The target is a stress-response A/B barrel domain-containing protein from Oscillatoriales.

Target sequence: MIIHIVLFKWQPDISAETITSVMSALKGMKGKVPEIIDLSCGNNFSELSQGFHNALVVQFKDKTALDAYAKNAHHQEIIKTLIKPILADKITIDYEV

Starting minibinder sequence: GLSDRQQERTLVILAEEAVLLAISPNDDPEKSANAYLSFGNFFVENRVKPAVARRAIRKVGKKYRSKAARHATRLLNRIVSKKAADDGEDHV

A model of the two together, with the target as the first chain:
């Protein structure tokens, strides 16, 4: 089983409404990307956030499912249209359980 | 295919939907996200020139001038700029 985590740092002056729309689109992937076992995302309220405003956590059965998710057309649309235009930085963490 | 004028007209409709959802954030942020996705997909699929898309966004921005409308038109412009660049980067 694989846990896939992404931490997002947004560009300056991105509205809270825009970030909420992006979080909603990410949550909607669960109904549209069959390889997703579970998904959560939300605001990072940690004092030790280092400016990473949001996190996404996704669970997959195995590496084949993760690779299929990475190539999924709906996932790629969200990245290219909603995330890349406003992203300043990200950290990706993958580990097996 | 669609002419530049026809593409601009369609993008005005799609951009206006995104802006109206942004200024009336009434209950469905997924619908708001889908409006931006529809705009971006049309731009890519029809190989729309950036200048044509920016004219469409400018027309909508003249009609809706609230803070929320300006944030939405700013996002639409960022979508145009970013989709005009190479998309060879990572997934999330």

All structures and binding effects here are model predictions, and experiments might show something different.

## Round 1: Gly40Ser

Gly40, in the binder's second helix, only grazes target Thr81. What does Gly40Ser do?

Result: Computed binding goes down, and the binder can no longer be placed confidently on the target. There may be too little room here for even a small side chain. The starting sequence remains the working design, against which the next mutation is judged.

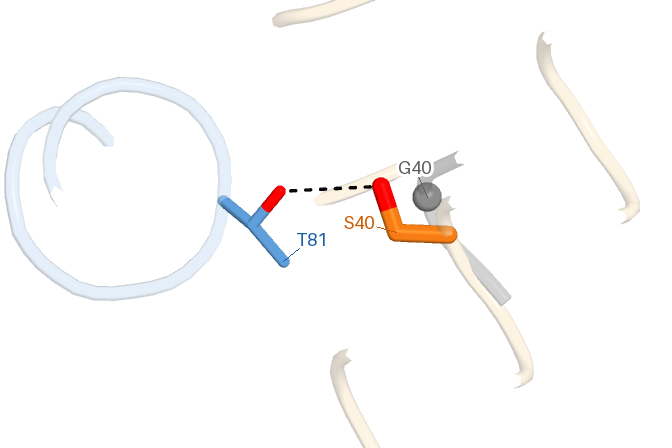
Gly40Ser beside target Thr81, with the old side chain in gray, the new one in orange and the target's residues in blue. These views use one predicted model apiece and draw its polar contacts as dashes; only those that persist from model to model count as bonds in the text.

## Round 2: Tyr36Phe

On the same helix, Tyr36 rests against target Leu82. What happens when Tyr36Phe removes its hydroxyl?

Result: The predicted effect is negative, and Tyr36 stays. No reliable complex emerges. Since the ring is retained, the hydroxyl seems to matter, though the contacts do not show why.

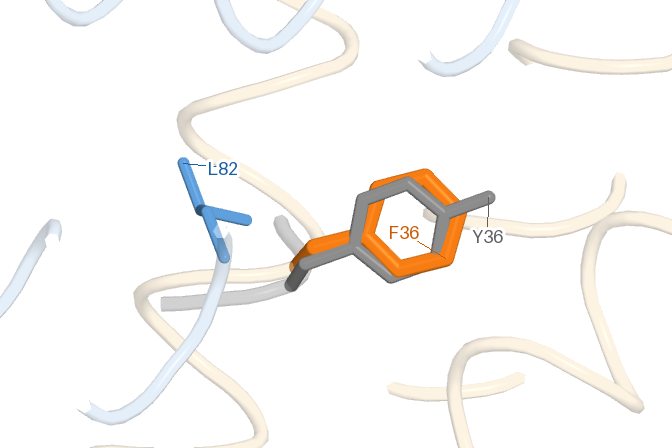
Tyr36Phe with target Leu82.

## Round 3: Leu75Gln

Leu75, in the binder's fourth helix, brushes target Thr18 and Ile86. How does Leu75Gln fare?

Result: The mutation is predicted to impair binding and is dropped. The binder's placement becomes uncertain, perhaps because a polar amide is a poor substitute for leucine in a partly nonpolar spot.

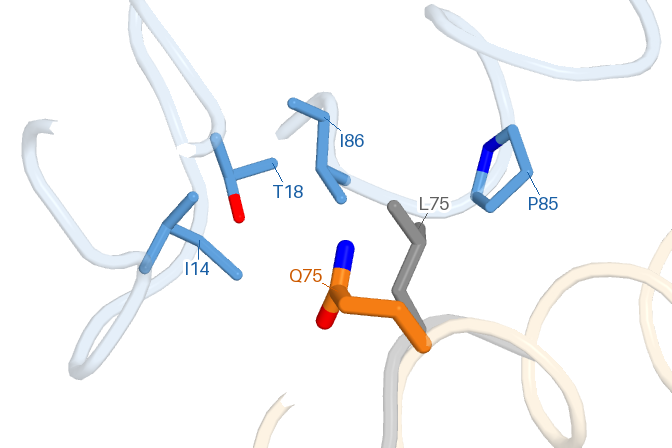
Leu75Gln among target Ile14, Thr18, Pro85 and Ile86.

## Round 4: Ala51Lys, Ser81Asp, His91Ser

In the binder's tail, His91 lies against target Ala70 and His75 and makes a backbone hydrogen bond to target Lys90. Binder Ala51 (third helix) and Ser81 (fourth) have no lasting target contacts. What comes of combining Ala51Lys, Ser81Asp and His91Ser?

Result: Computed binding is about the same, and none is kept. Ser91 retains only the backbone bond, while Lys51 and Asp81 find no partner. Binder Pro29 and Leu75 gain contacts with target Ser21 and Thr18, respectively, which may offset the loss of the histidine ring.

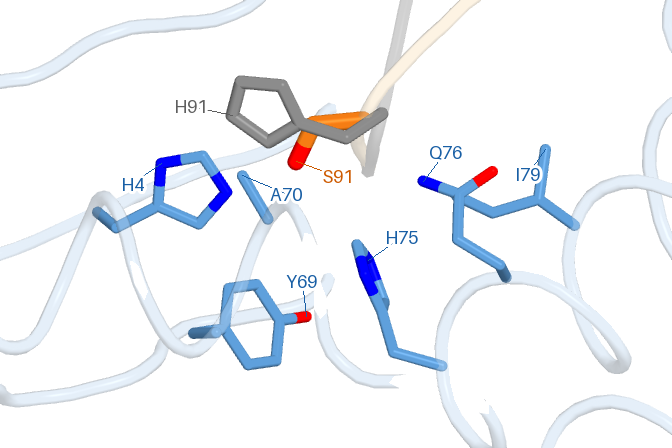
His91Ser with target residues including Ala70 and His75.

## Round 5: Pro29Tyr, Leu37Phe, His91Asn

In the binder's second helix, Pro29 meets target Thr20, and Leu37 nestles among target Glu77, Thr81 and Leu82. Binder His91 touches target Ala70, His75 and Lys90. What do Pro29Tyr, Leu37Phe and His91Asn do together?

Result: This variant is expected to be a weaker binder and is set aside. It has no dependable bound structure. The new aromatic rings may crowd the interface, but no single mutation can be blamed.

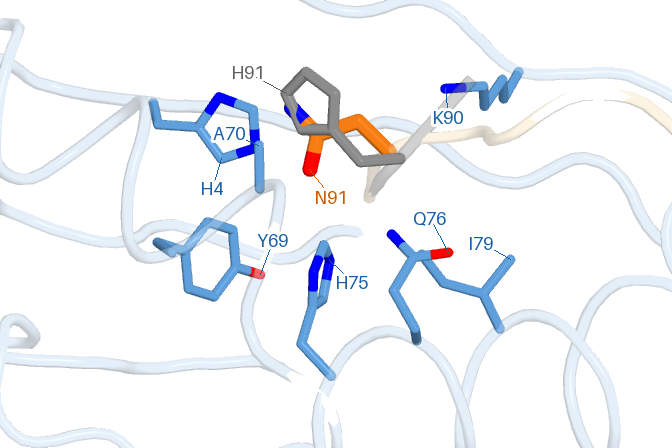
His91Asn with target residues including Ala70, His75 and Lys90.

## Round 6: Asn41Tyr, Ile79Leu, Asp90Trp

Binder Asn41 (second helix) just reaches target Glu77, binder Ile79 (fourth helix) leans on target Thr81, and the tail's Asp90 forms a salt bridge with target Lys90. What follows from Asn41Tyr, Ile79Leu and Asp90Trp?

Result: The set is expected to reduce affinity, so the working design stands. The complex becomes uncertain. A lost charge pair, added bulk or a changed shape at position 79 could each contribute.

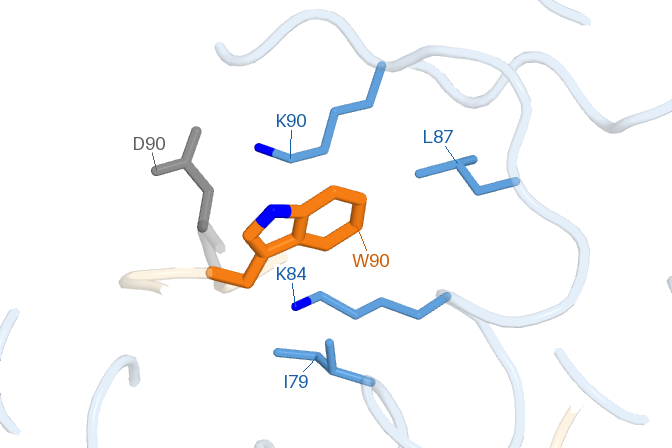
Asp90Trp with target Ile79, Lys84, Leu87 and Lys90.

## Round 7: Asp27Phe

Asp27, in the loop before the binder's second helix, makes no consistent contact with the target. What is the effect of Asp27Phe?

Result: Computed binding goes up sharply, and this becomes the working design. Phe27 lies against target Glu17 and Thr20. Hydrogen bonds also appear from the backbone of binder Glu30 to target Ser24, and from binder Arg78 to the backbone of target Pro85. The ring probably covers the nonpolar parts of its two neighbors, and removing a negative charge near target Glu17 may help too.

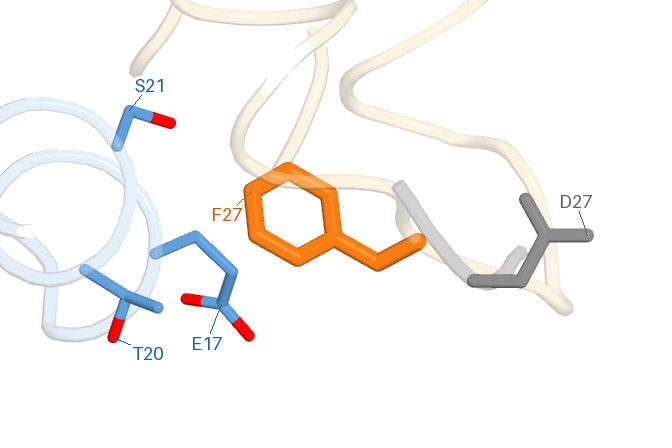
Asp27Phe with target Glu17, Thr20 and Ser21, the old binder overlaid on the new complex.

## Round 8: Ala33Gln

Ala33, in the binder's second helix, sits against target Ser21. How does the design respond to Ala33Gln?

Result: The predicted effect is strongly negative, and alanine stays. No convincing bound arrangement remains. The two helices probably approach closely here, leaving space for a methyl group but not for glutamine.

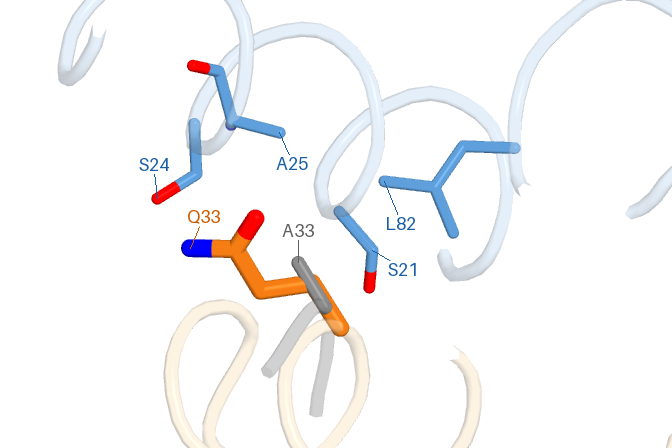
Ala33Gln with target Ser21, Ser24, Ala25 and Leu82.

## Round 9: Ile79Leu

Binder Ile79 contacts target Thr81 from the fourth helix. What does Ile79Leu do on its own?

Result: It is predicted to impair binding and is not kept. Leu79 still meets target Thr81, and binder Leu75 and Lys83 pick up target Thr18 and Lys80, respectively. However, binder Arg78 loses its bond to the backbone of target Pro85. Moving the side chain's branch point may shift how the helix sits.

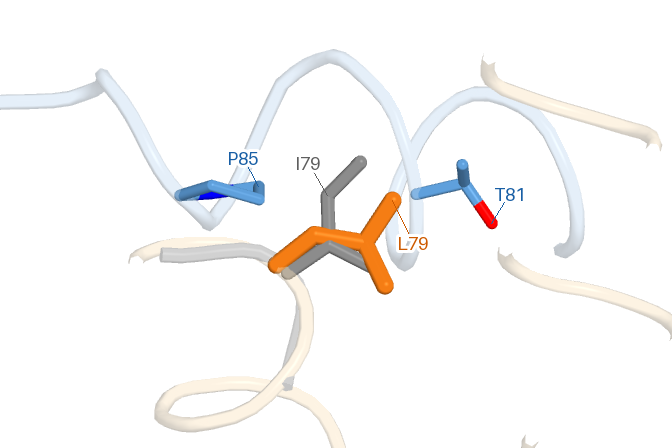
Ile79Leu with target Thr81 and Pro85.

## Round 10: Leu37Glu, Lys82Met, Asp87Glu

Binder Leu37 touches target Glu77, Thr81 and Leu82. The fourth helix's Lys82 lies along target Lys84 and Pro85, and the tail's Asp87 skims target Lys80 and Lys84. How do Leu37Glu, Lys82Met and Asp87Glu fare together?

Result: Computed binding goes down steeply, and all three are discarded. The binder has no well-defined position on the target. A new negative charge beside target Glu77 is a plausible cause, though this round does not isolate it.

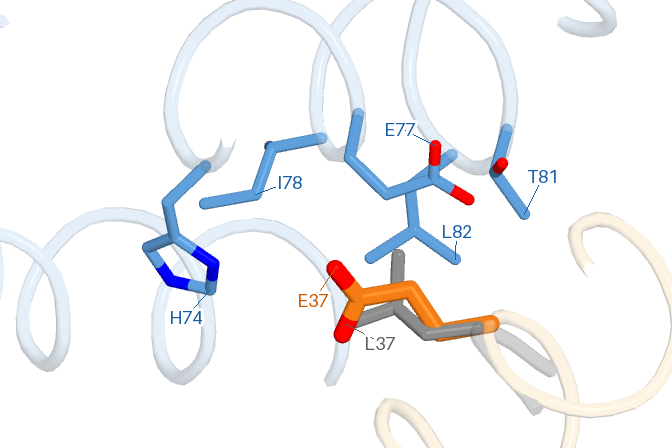
Leu37Glu with target His74, Glu77, Ile78, Thr81 and Leu82.

## Round 11: Leu37Ala

What if Leu37Ala alone shortens the binder side chain that meets target Glu77, Thr81 and Leu82?

Result: The variant is expected to be a much weaker binder, so leucine stays. The complex cannot be modelled with confidence. Alanine suits helices and adds no charge, which points to lost nonpolar contact as the likely reason.

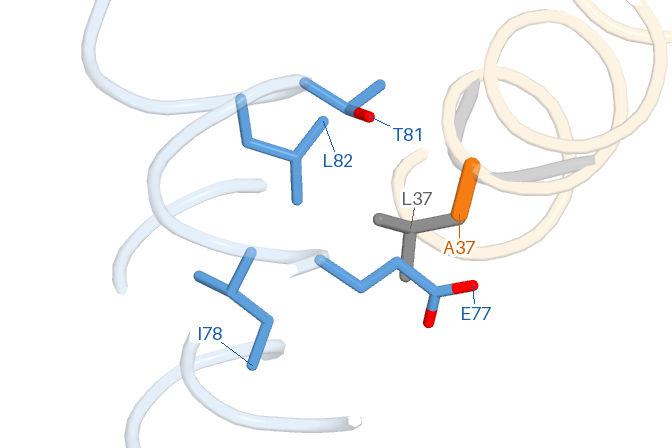
Leu37Ala overlaid on the earlier complex, with target Glu77, Ile78, Thr81 and Leu82.

## Round 12: Leu37Asn

Asparagine branches like leucine but is polar. What does Leu37Asn do in the same spot, facing target Glu77, Thr81 and Leu82?

Result: It is expected to reduce affinity greatly and is rejected. Again the binder's placement is unresolved. Together with the alanine variant, this suggests that the site needs both bulk and hydrophobic character.

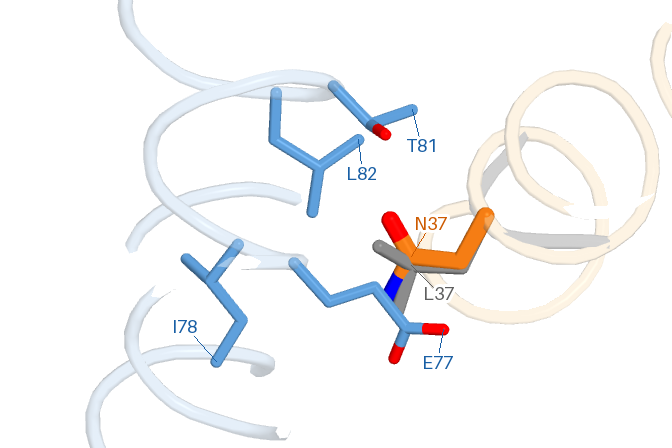
Leu37Asn overlaid on the earlier complex, with target Glu77, Ile78, Thr81 and Leu82.

## Round 13: Lys82Met

Binder Lys82 runs alongside target Lys84 and Pro85. What happens with Lys82Met by itself?

Result: The predicted effect is neutral, and the working design is unchanged. Met82 touches the same residues, so the positive charge appears dispensable, although removing it is not enough to help.

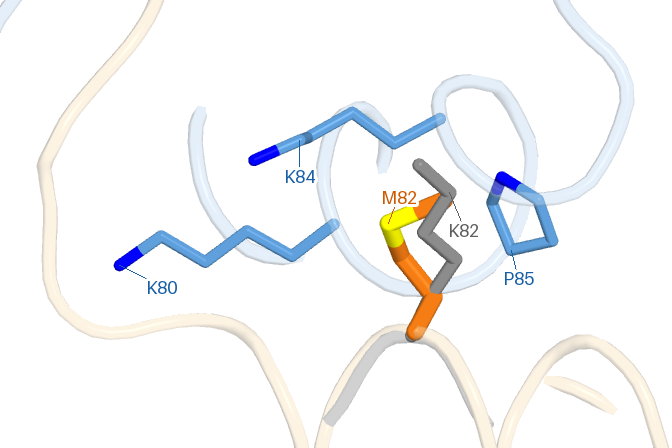
Lys82Met with target Lys80, Lys84 and Pro85.

## Round 14: Lys82Thr

How does Lys82Thr, a shorter replacement for the same binder lysine, fare against target Lys84 and Pro85?

Result: The mutation is predicted to improve binding and joins the working design. Thr82 keeps the same partners, so the contacts do not explain the gain. An uncharged polar group may suit this lysine-bearing surface better than either lysine or methionine.

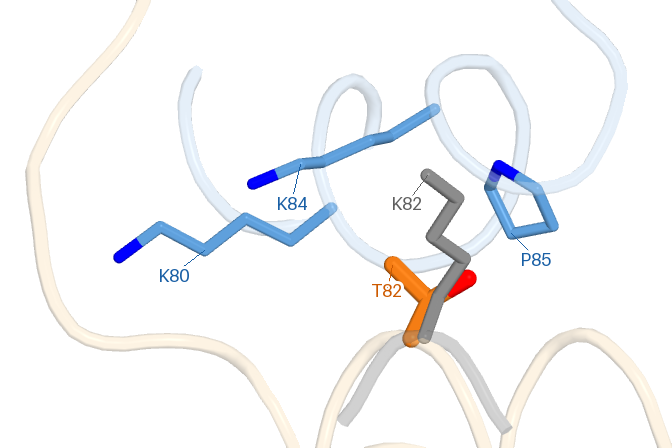
Lys82Thr with target Lys80, Lys84 and Pro85.

## Round 15: Lys83Leu

Lys83, in the binder's fourth helix, touches target Thr81 and hydrogen bonds to it. What does Lys83Leu bring?

Result: The predicted effect is positive, and Leu83 is carried forward. It now rests on target Lys80, while the contacts with target Thr81 and binder Arg78's bond to target Pro85 disappear. Covering the target lysine's hydrocarbon stem, without a like charge to repel it, may outweigh the lost hydrogen bonds.

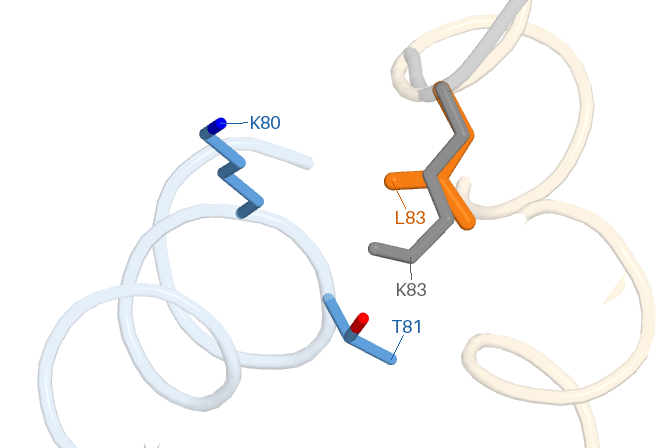
Lys83Leu with target Lys80 and Thr81.

## Round 16: Ile79Glu

In the working design, Ile79 contacts both target Thr81 and Pro85. What is the outcome of Ile79Glu?

Result: Computed binding goes down, and isoleucine is retained. Glu79 reaches target Thr81 but not Pro85. Binder His71 gains contact with target Ile14 and a bond to the target backbone at Ser15, and binder Arg74 bonds to it at Asp13. These additions apparently cannot make up for replacing a fitted nonpolar side chain with a charge.

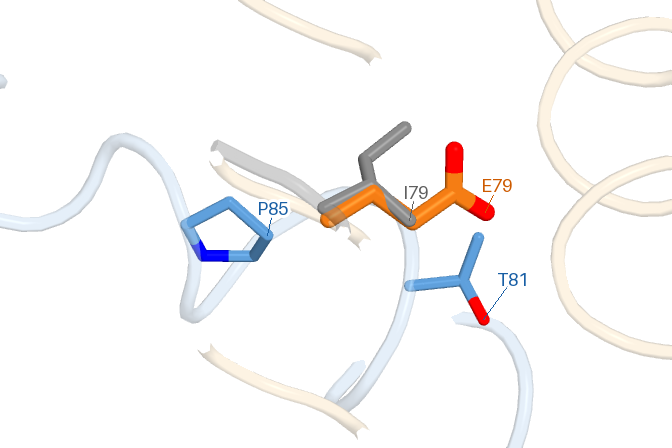
Ile79Glu with target Thr81 and Pro85.

## Round 17: Gln6Glu

Gln6, in the binder's first helix, has no regular partner on the target. What does Gln6Glu do?

Result: Predicted binding is essentially unchanged, and the mutation is left out. Glu6 finds no partner either, probably being too distant for its charge to matter.

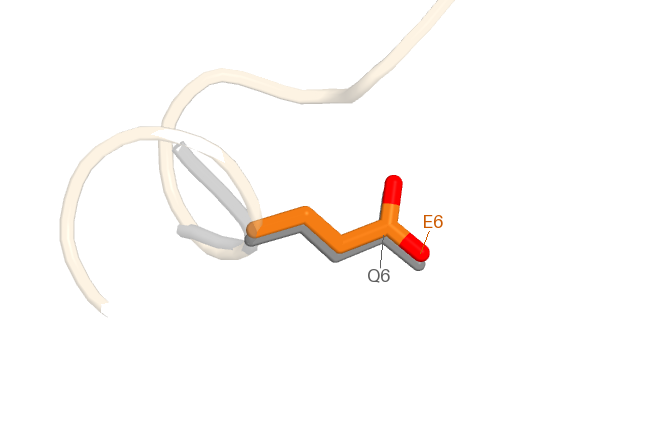
Gln6Glu, with no target residue near enough to draw.

## Round 18: Asn41Arg, Glu89Phe, Val92Asp

Binder Asn41 now lies against target Glu77, while the tail's Glu89 and Val92 have no persistent target contacts in the working design. What comes of Asn41Arg, Glu89Phe and Val92Asp?

Result: The combination is expected to enhance affinity, and all three enter the working design. Arg41 forms a salt bridge with target Glu77, and Phe89 meets target Lys71. Asp92 makes backbone hydrogen bonds to target His4 and Tyr69, touches target Ile79 and Lys90, and forms a salt bridge with that lysine. Binder His71 also bonds to the target backbone at Asp13 and Ser15. Complementary charges and a better anchored tail probably help, but the credit cannot be divided.

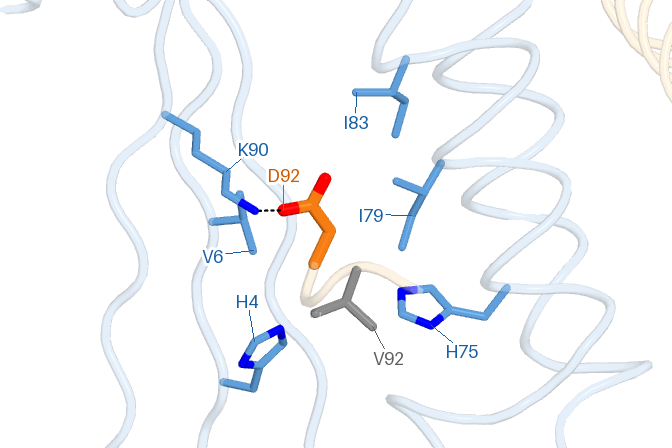
Val92Asp with target residues including His4, Ile79 and Lys90, the old binder overlaid on the new complex.

## Round 19: Thr82Gln

Binder Thr82 sits against target Lys84 and Pro85. What happens when Thr82Gln lengthens it?

Result: Computed binding holds about level, so Thr82 stays. Gln82 keeps both contacts, and binder Asp86 switches its salt bridge from target Lys80 to Lys84. This fits the idea that uncharged polar side chains of different lengths suit position 82.

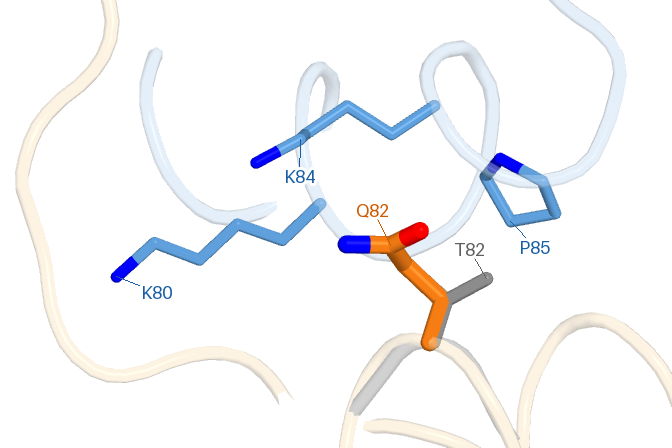
Thr82Gln with target Lys80, Lys84 and Pro85.

## What does this target want from a binder?

The best design overall comes from round 18. It carries Asp27Phe, Asn41Arg, Lys82Thr, Lys83Leu, Glu89Phe and Val92Asp, has a confidently modelled interface, and is expected to be a far stronger binder than the start.

Final sequence: GLSDRQQERTLVILAEEAVLLAISPNFDPEKSANAYLSFGRFFVENRVKPAVARRAIRKVGKKYRSKAARHATRLLNRIVSTLAADDGFDHD

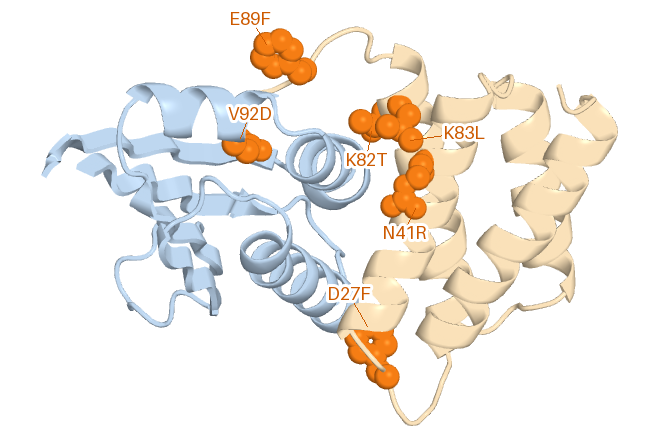
The final complex, with the target in pale blue, the binder in pale orange and side chains that differ from the start as orange spheres.

In and just before the binder's second helix, the predictions favor close, largely nonpolar contact. Phe27 against target Glu17 gives the largest predicted gain. Leu37 supplies hydrophobic bulk among target Glu77, Ile78, Thr81 and Leu82, with tyrosine preferred to phenylalanine at binder position 36. Positions 33 and 40 do best staying small.

On the binder's fourth helix, they favor leucine at 75, isoleucine at 79 against target Thr81 and Pro85, an uncharged polar residue at 82 beside target Lys84, and leucine at 83 against target Lys80. Binder Arg41, Phe89 and Asp92 are favored as a group, meeting target Glu77, Lys71 and Lys90, respectively.

The predictions argue most strongly against glutamine at binder position 33 and against shrinking Leu37 or making it polar. They also disfavor serine at 40, glutamine at 75, and replacing Ile79 with either a charged residue or its isomer leucine.